Interviewer: Which surface of the target does this nanobody cover?

Designer: A patch of strands and neighbouring loops on MepB from Sphingobacterium, with aromatic and charged side chains. Every structure and every verdict on binding here comes from computation rather than experiment.

Interviewer: The target sequence is: MIKELKQLGEILSKNITNLTEDKDCAGYFGFNFQLDQRNIKFRKAKITPTKVGQFVTLWKRDAQGQTTAFTADDAIDYYIIAAEQEPHAGLFVFPKQVLIDRQILTTAQKEGKRGFRVYPDWSITQNKQATQSKNWQGQYFIDLRIPTQEIKEKLTAILQMS

The starting binder is: EVQLVESGGGLVQPGGSLRLSCAASGRTSGITEMAWYRQAPGKGRELVAGINDYGDTNYADSVKGRFTISRDNAKNTLYLQMNSLRPEDTAVYYCVAFVPVRTGPYAPYSKFIKYWGQGTLVTVSS

Predicted starting complex, target first:
Amino acid sequence: MIKELKQLGEILSKNITNLTEDKDCAGYFGFNFQLDQRNIKFRKAKITPTKVGQFVTLWKRDAQGQTTAFTADDAIDYYIIAAEQEPHAGLFVFPKQVLIDRQILTTAQKEGKRGFRVYPDWSITQNKQATQSKNWQGQYFIDLRIPTQEIKEKLTAILQMS
Amino acid sequence: EVQLVESGGGLVQPGGSLRLSCAASGRTSGITEMAWYRQAPGKGRELVAGINDYGDTNYADSVKGRFTISRDNAKNTLYLQMNSLRPEDTAVYYCVAFVPVRTGPYAPYSKFIKYWGQGTLVTVSS
């Protein structure tokens, strides 16, 4: 089990169940699981050498084997994107509705994206568009180097746990 | 273990166009990003444009709207279409391939080996 999934279960004192690897996204460490009855899709973003932030793919295959964005109607409640750049580590915990609002998931009105860029708190953005993305993403970002109780409180709030 | 061969450089008048190509060979399956860098006389190398294996592109501000990076995955070839060329675009242009270094089974790609081509000279002059 990768370290981020292990940390998530330990911090919340919850079992990760129905864990399956998404082999089509092995390069981005794709996993699907349940946490306290929530359906979660997990990815780990990659550093790209020429551009600030990190890139993550977020796609599935349709019945014809073609890549397509995830949709608003998929049975996924949260998308968790891990980011690491030694010594920094963090998690983006995106509720589905946030990715709908940002047009990352396909809706009836607009096709979503097969991948997008994430900006952890430690990334220094220089242009307006990247800074705007960093700002909205930051509401769902959790720095894994802060005290464990603060991490637990933020995770519990975003995941709407009691 | 990656070899890069650039072509397409030359002399061109201001306002003209050139198309650079870079053929990659060897162990190309490990390449996750390719880029063009340039070095003007008396200056350091600077990024011109990059493209990753999912088609996400990055451009230096000085070339946005004039240059287009593209990649033919079937031919392992990187292109740079350069339009509206200016004297300040005069430089040696280098093709670069980035191959990530693994440090563990689930370690993030935080370090890259860079493979450089020999460079191709672009001169923009009347």

Where do they meet?

Designer: Numbering runs sequentially along each chain, without an antibody scheme. Binder E33 in CDR1, framework L47, and F98 and F112 in CDR3 surround the target's I47–T50 loop. CDR2 meets target Y28, K51, F55 and R117, while CDR3 also reaches target F29, K46 and E84.

Interviewer: The first round makes D53E in CDR2 and P108V in CDR3. What happens?

Designer: D53 grazes target Y28, and P108 rests against target K44 and E84. The pair gives a predicted gain and becomes the baseline for further replacements. E53 has no stable partner and V108 only brushes target K46, I47 and E84, so the contacts don't explain it.

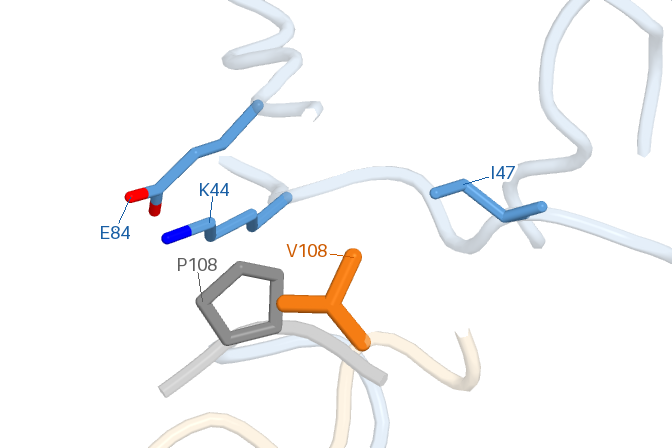
P108V beside target K44, I47 and E84, with the old side chain gray, the new one orange and target residues blue. Dashes in these pictures mark polar contacts in a single prediction; only those that persist from model to model count as bonds in the text.

Interviewer: What about Y54W in CDR2 with Y109W in CDR3?

Designer: Y54 lies against target F55 and T57, and Y109 against target K46. The prediction is essentially level, so the baseline stays. The tryptophans keep those partners, and W54 hydrogen-bonds to target Y28. Larger rings seem tolerated, without clear benefit.

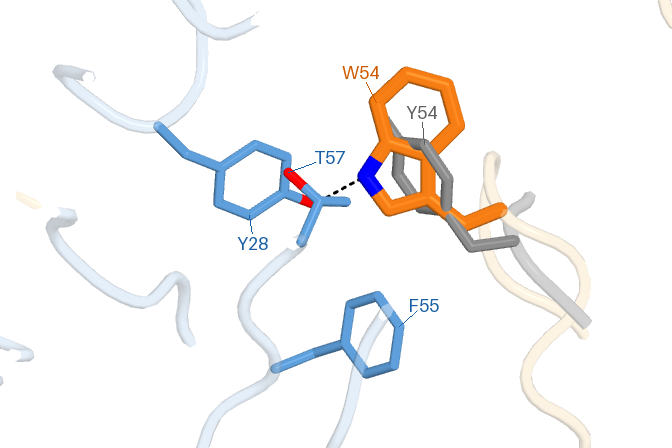
Y54W with target Y28, F55 and T57.

Interviewer: And N52L, Y54I, N58S and Y109L together?

Designer: Besides those tyrosine contacts, CDR2's N52 skims target F55 and R117, while N58 hydrogen-bonds to the target's T50 backbone and touches K51. This is a large predicted loss. No reliable pose emerges; removing rings and shortening a hydrogen-bonding side chain could both matter.

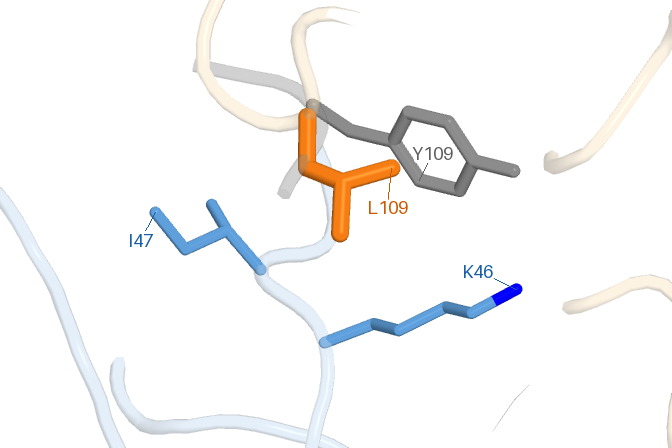
Y109L laid onto the earlier design's pose, near target K46 and I47.

Interviewer: How do A35M and V108Y fare?

Designer: A35, in CDR1, just reaches target T50, and V108 brushes target K46, I47 and E84. The variant underperforms badly in silico and cannot be placed confidently. Both side chains grow, so crowding is a possible cause.

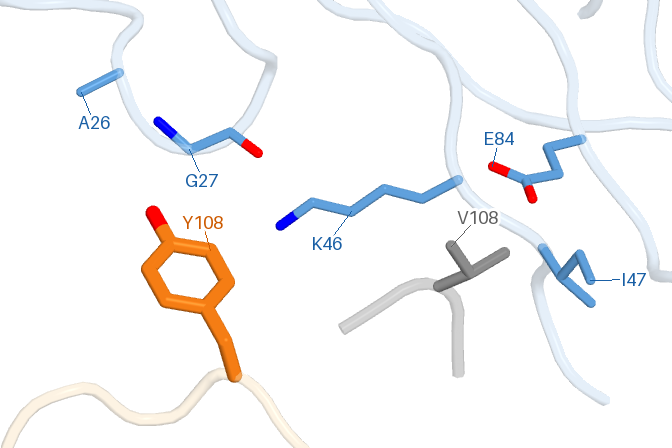
V108Y overlaid on the earlier pose, among target A26, G27, K46, I47 and E84.

Interviewer: Next, D56E in CDR2 and Y106V in CDR3?

Designer: D56 forms salt bridges with target K51 and R117 and leans on F55; Y106 touches target F29. The pair outperforms the baseline in silico and is kept. Those contacts persist, and binder N52 and Y54 now meet target T48. Glutamate's extra reach may let CDR2 settle better, though valine could contribute.

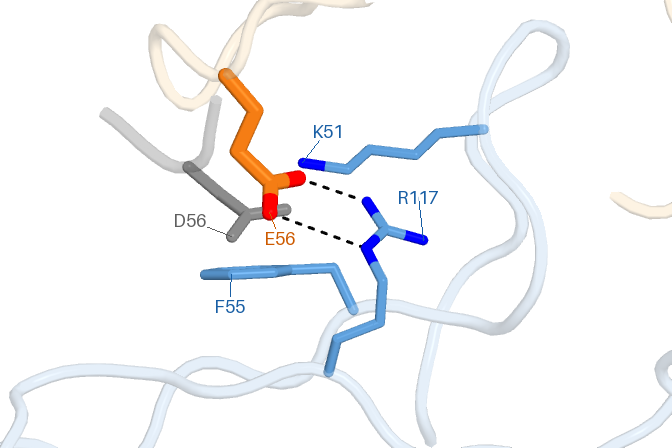
D56E with target K51, F55 and R117.

Interviewer: What follows from E56T and F98H?

Designer: E56 holds those salt bridges, and F98 covers target P49 and T50. The predicted loss is large, with no trustworthy pose. Losing the negative charge, putting a more polar ring against proline, or both, may be responsible.

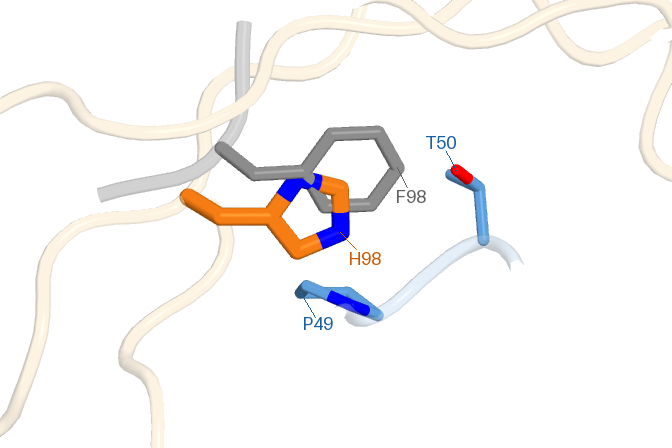
F98H beside target P49 and T50.

Interviewer: And Y54M with F112L?

Designer: In this baseline, Y54 hydrogen-bonds to target Y28 and nestles against T48, F55 and T57, while F112 covers target I47 and P49. The variant heavily underperforms in silico. Its placement is uncertain, but aliphatic side chains plausibly cannot replace the rings' broad faces.

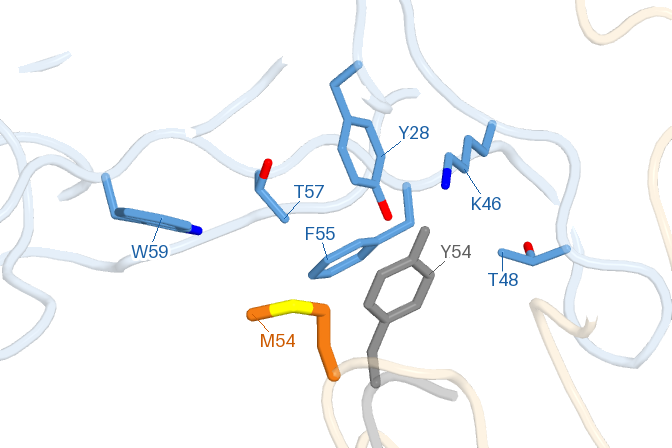
Y54M among target Y28, T48, F55 and T57.

Interviewer: What about Y54F and F112W?

Designer: They start from the same contacts, removing a hydroxyl at 54 and enlarging the ring at 112. The result is a predicted gain, carried forward. The pose shifts: F54 meets target K46, F55 and T57, W112 spans target I47, T48 and P49, and binder E53 forms a salt bridge with target K46. Fuller coverage of the loop may help, but neither replacement is tested alone.

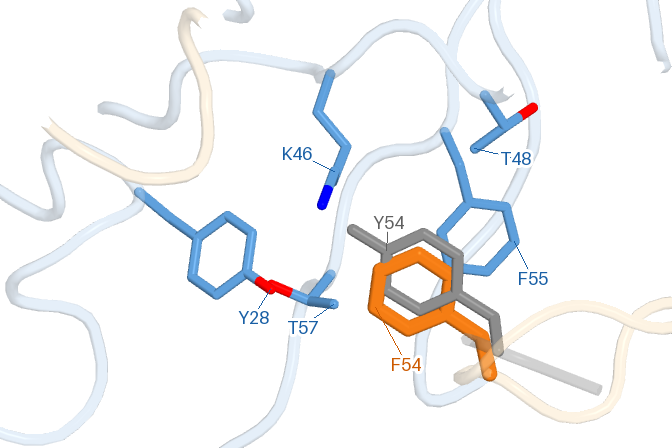
Y54F with target Y28, K46, T48, F55 and T57.

Interviewer: How does the round with V106Y and V108T go?

Designer: V106 now touches target Y28 and K46, and V108 touches target F29. It ends in a predicted loss. Y106 only skims target I2 and F29, T108 meets target K44, and binder E53 loses its salt bridge. Compact nonpolar residues may seat this part of CDR3 better.

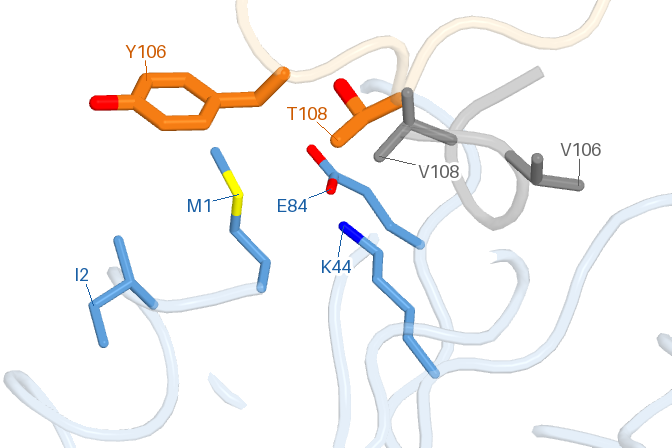
V106Y and V108T near target M1, I2, K44 and E84, with the old binder laid onto the new pose.

Interviewer: And N58L with W112M?

Designer: N58 hydrogen-bonds to the target's T50 backbone, and W112 spans target I47 to P49. This pair underperforms by a wide margin in silico. L58 touches target T50 and K51, but its side chain cannot hydrogen-bond, and M112 keeps only target P49. Binder T57 also loses its backbone hydrogen bond to target K51, suggesting a looser hold on the loop.

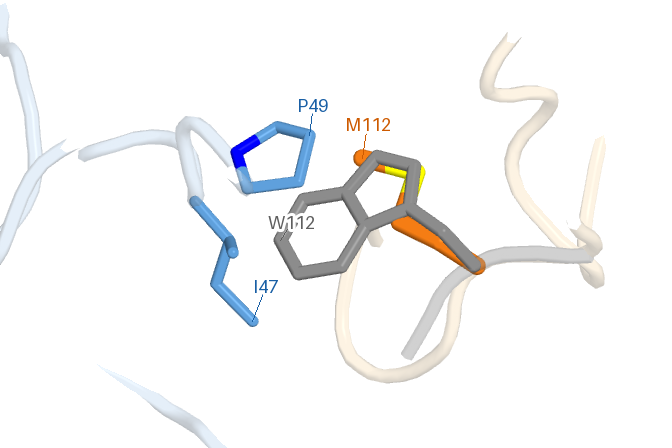
W112M beside target I47 and P49, with the old binder overlaid on the new pose.

Interviewer: What do E56D and T57Q do?

Designer: E56 pairs with target K51 and R117, and T57 bonds to that lysine through its backbone. A predicted loss follows. These interactions survive, but binder E53 and F54 lose target K46. The shorter acid may pull CDR2 out of position, although glutamine could share the blame.

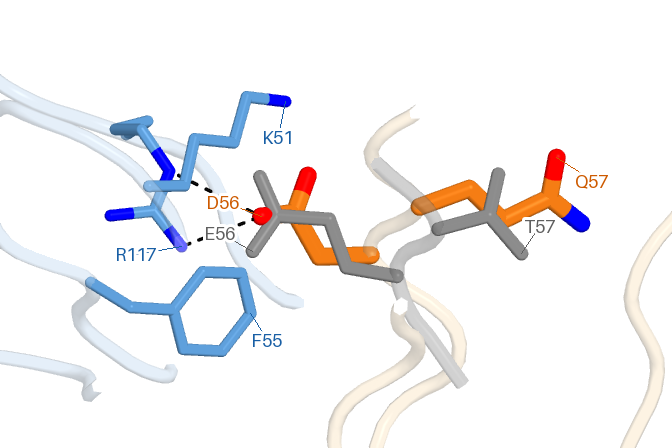
E56D and T57Q with target K51, F55 and R117.

Interviewer: Then N52I and G55D in CDR2, with R102P and I113Y in CDR3?

Designer: N52 grazes target T48 and R117; the others have no lasting target contact. The set outperforms in silico and becomes the baseline. I52 sits against target F55, while binder F54 trades target K46 and F55 for W59 and R114, and binder E53 loses its salt bridge. Nonpolar packing by isoleucine is a plausible reason, but the other replacements, still without steady partners, might shape the loops.

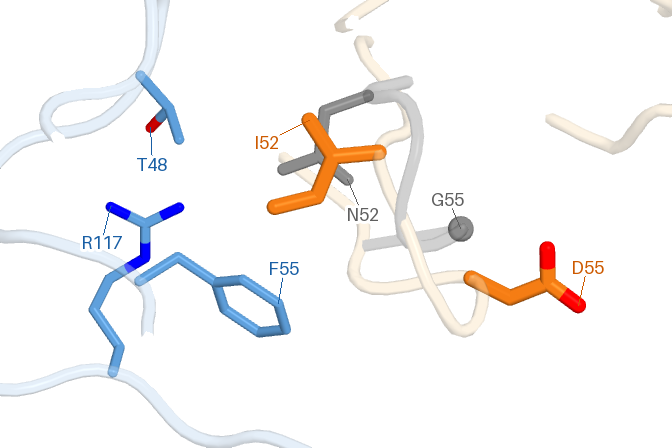
N52I and G55D with target T48, F55 and R117.

Interviewer: What about E53M, E56Y, A107Y and V108K?

Designer: E53 now hydrogen-bonds to target Y28, E56 holds its salt bridges, and in CDR3, A107 touches target F29 and V108 target E84. Together they bring a predicted loss. M53 gives up the hydrogen bond, and Y56 exchanges the salt bridges for bonds to the target's R114 and G115 backbone. Y107 and K108 keep their partners, but K108 approaches the target's positive K3. Poorer charge matching probably contributes.

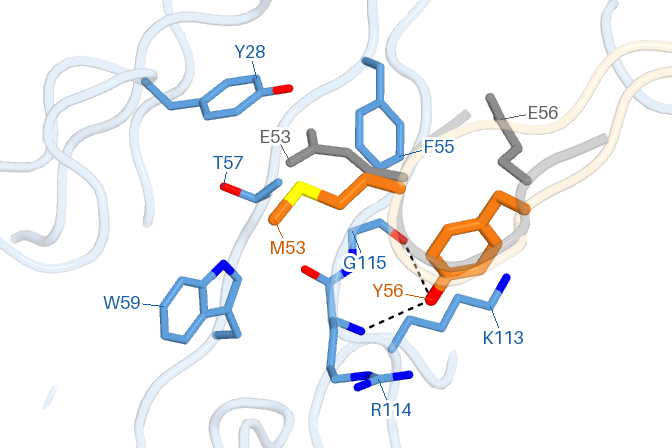
E56Y and E53M among target Y28, F55, T57, R114 and G115.

Interviewer: And E33Y, I52L, E53D and E56Y?

Designer: E33 lies against target P49 and hydrogen-bonds to T50; I52, E53 and E56 hold the contacts just described. The variant underperforms sharply in silico. In a different pose, Y33 keeps only target P49, L52 and D53 reach target K46, and Y56 hydrogen-bonds to target R117. That apparently cannot compensate for the glutamates lost at 33 and 56.

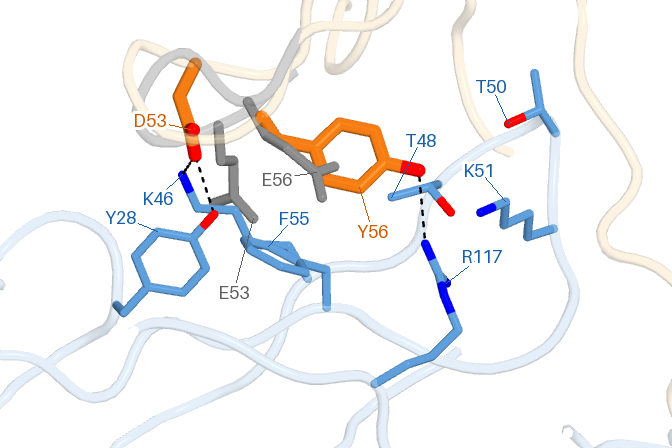
E56Y and E53D near target Y28, K46, F55 and R117, with the old binder laid onto the new pose.

Interviewer: How do E33L and F54D compare?

Designer: E33 has that bond to target T50, and F54 rests on target T57, W59 and R114. The predicted loss is large. The pose shifts, L33 touches the loop without hydrogen-bonding, and D54 finds no stable partner. Both the missing polar bond and the missing ring likely matter.

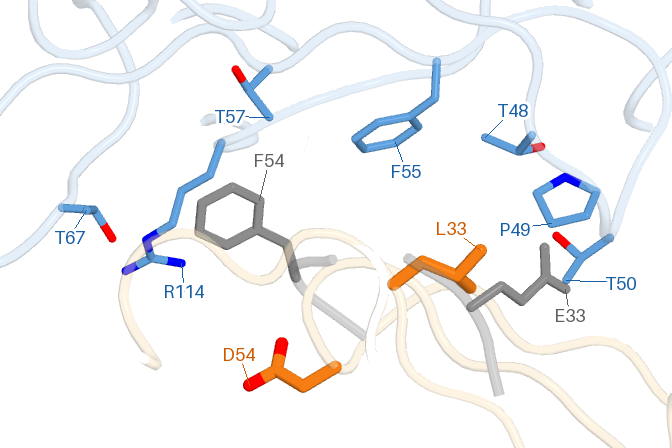
E33L and F54D with target P49, T50, T57 and R114.

Interviewer: Which design is best overall?

Designer: The one carrying N52I, D53E, Y54F, G55D, D56E, R102P, Y106V, P108V, F112W and I113Y. It far outperforms the start in silico, with a confidently modelled interface.

Its sequence is: EVQLVESGGGLVQPGGSLRLSCAASGRTSGITEMAWYRQAPGKGRELVAGIIEFDETNYADSVKGRFTISRDNAKNTLYLQMNSLRPEDTAVYYCVAFVPVPTGPVAVYSKWYKYWGQGTLVTVSS

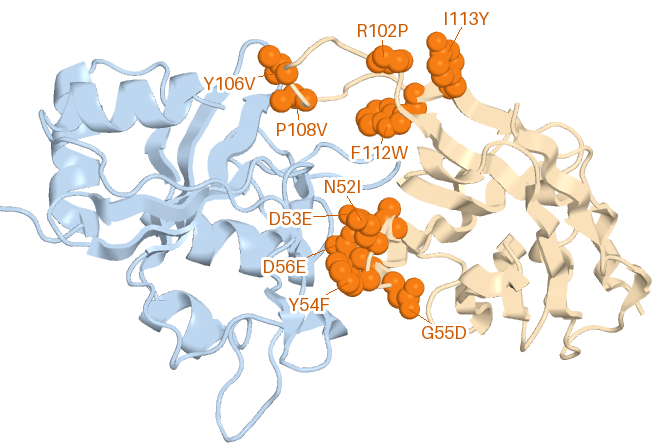
The final complex, with the target pale blue, the binder pale orange and side chains that differ from the start as orange spheres.

Interviewer: What does this target want from a binder?

Designer: Replacements come in groups here, so individual preferences are inferences. The predictions favor enclosing the target's I47–K51 loop with aromatic binder residues F98 and W112, plus hydrogen bonds from E33, N58 and the T57 backbone. They favor an acid at binder position 56, preferably glutamate, facing target K51 and R117. The binder also does best with a ring at 54, isoleucine at 52 against target F55, and compact valines at 106 and 108. They disfavor removing those rings, neutralising 56, stripping the polar groups from 33 and 58, or putting bulk or positive charge at 108.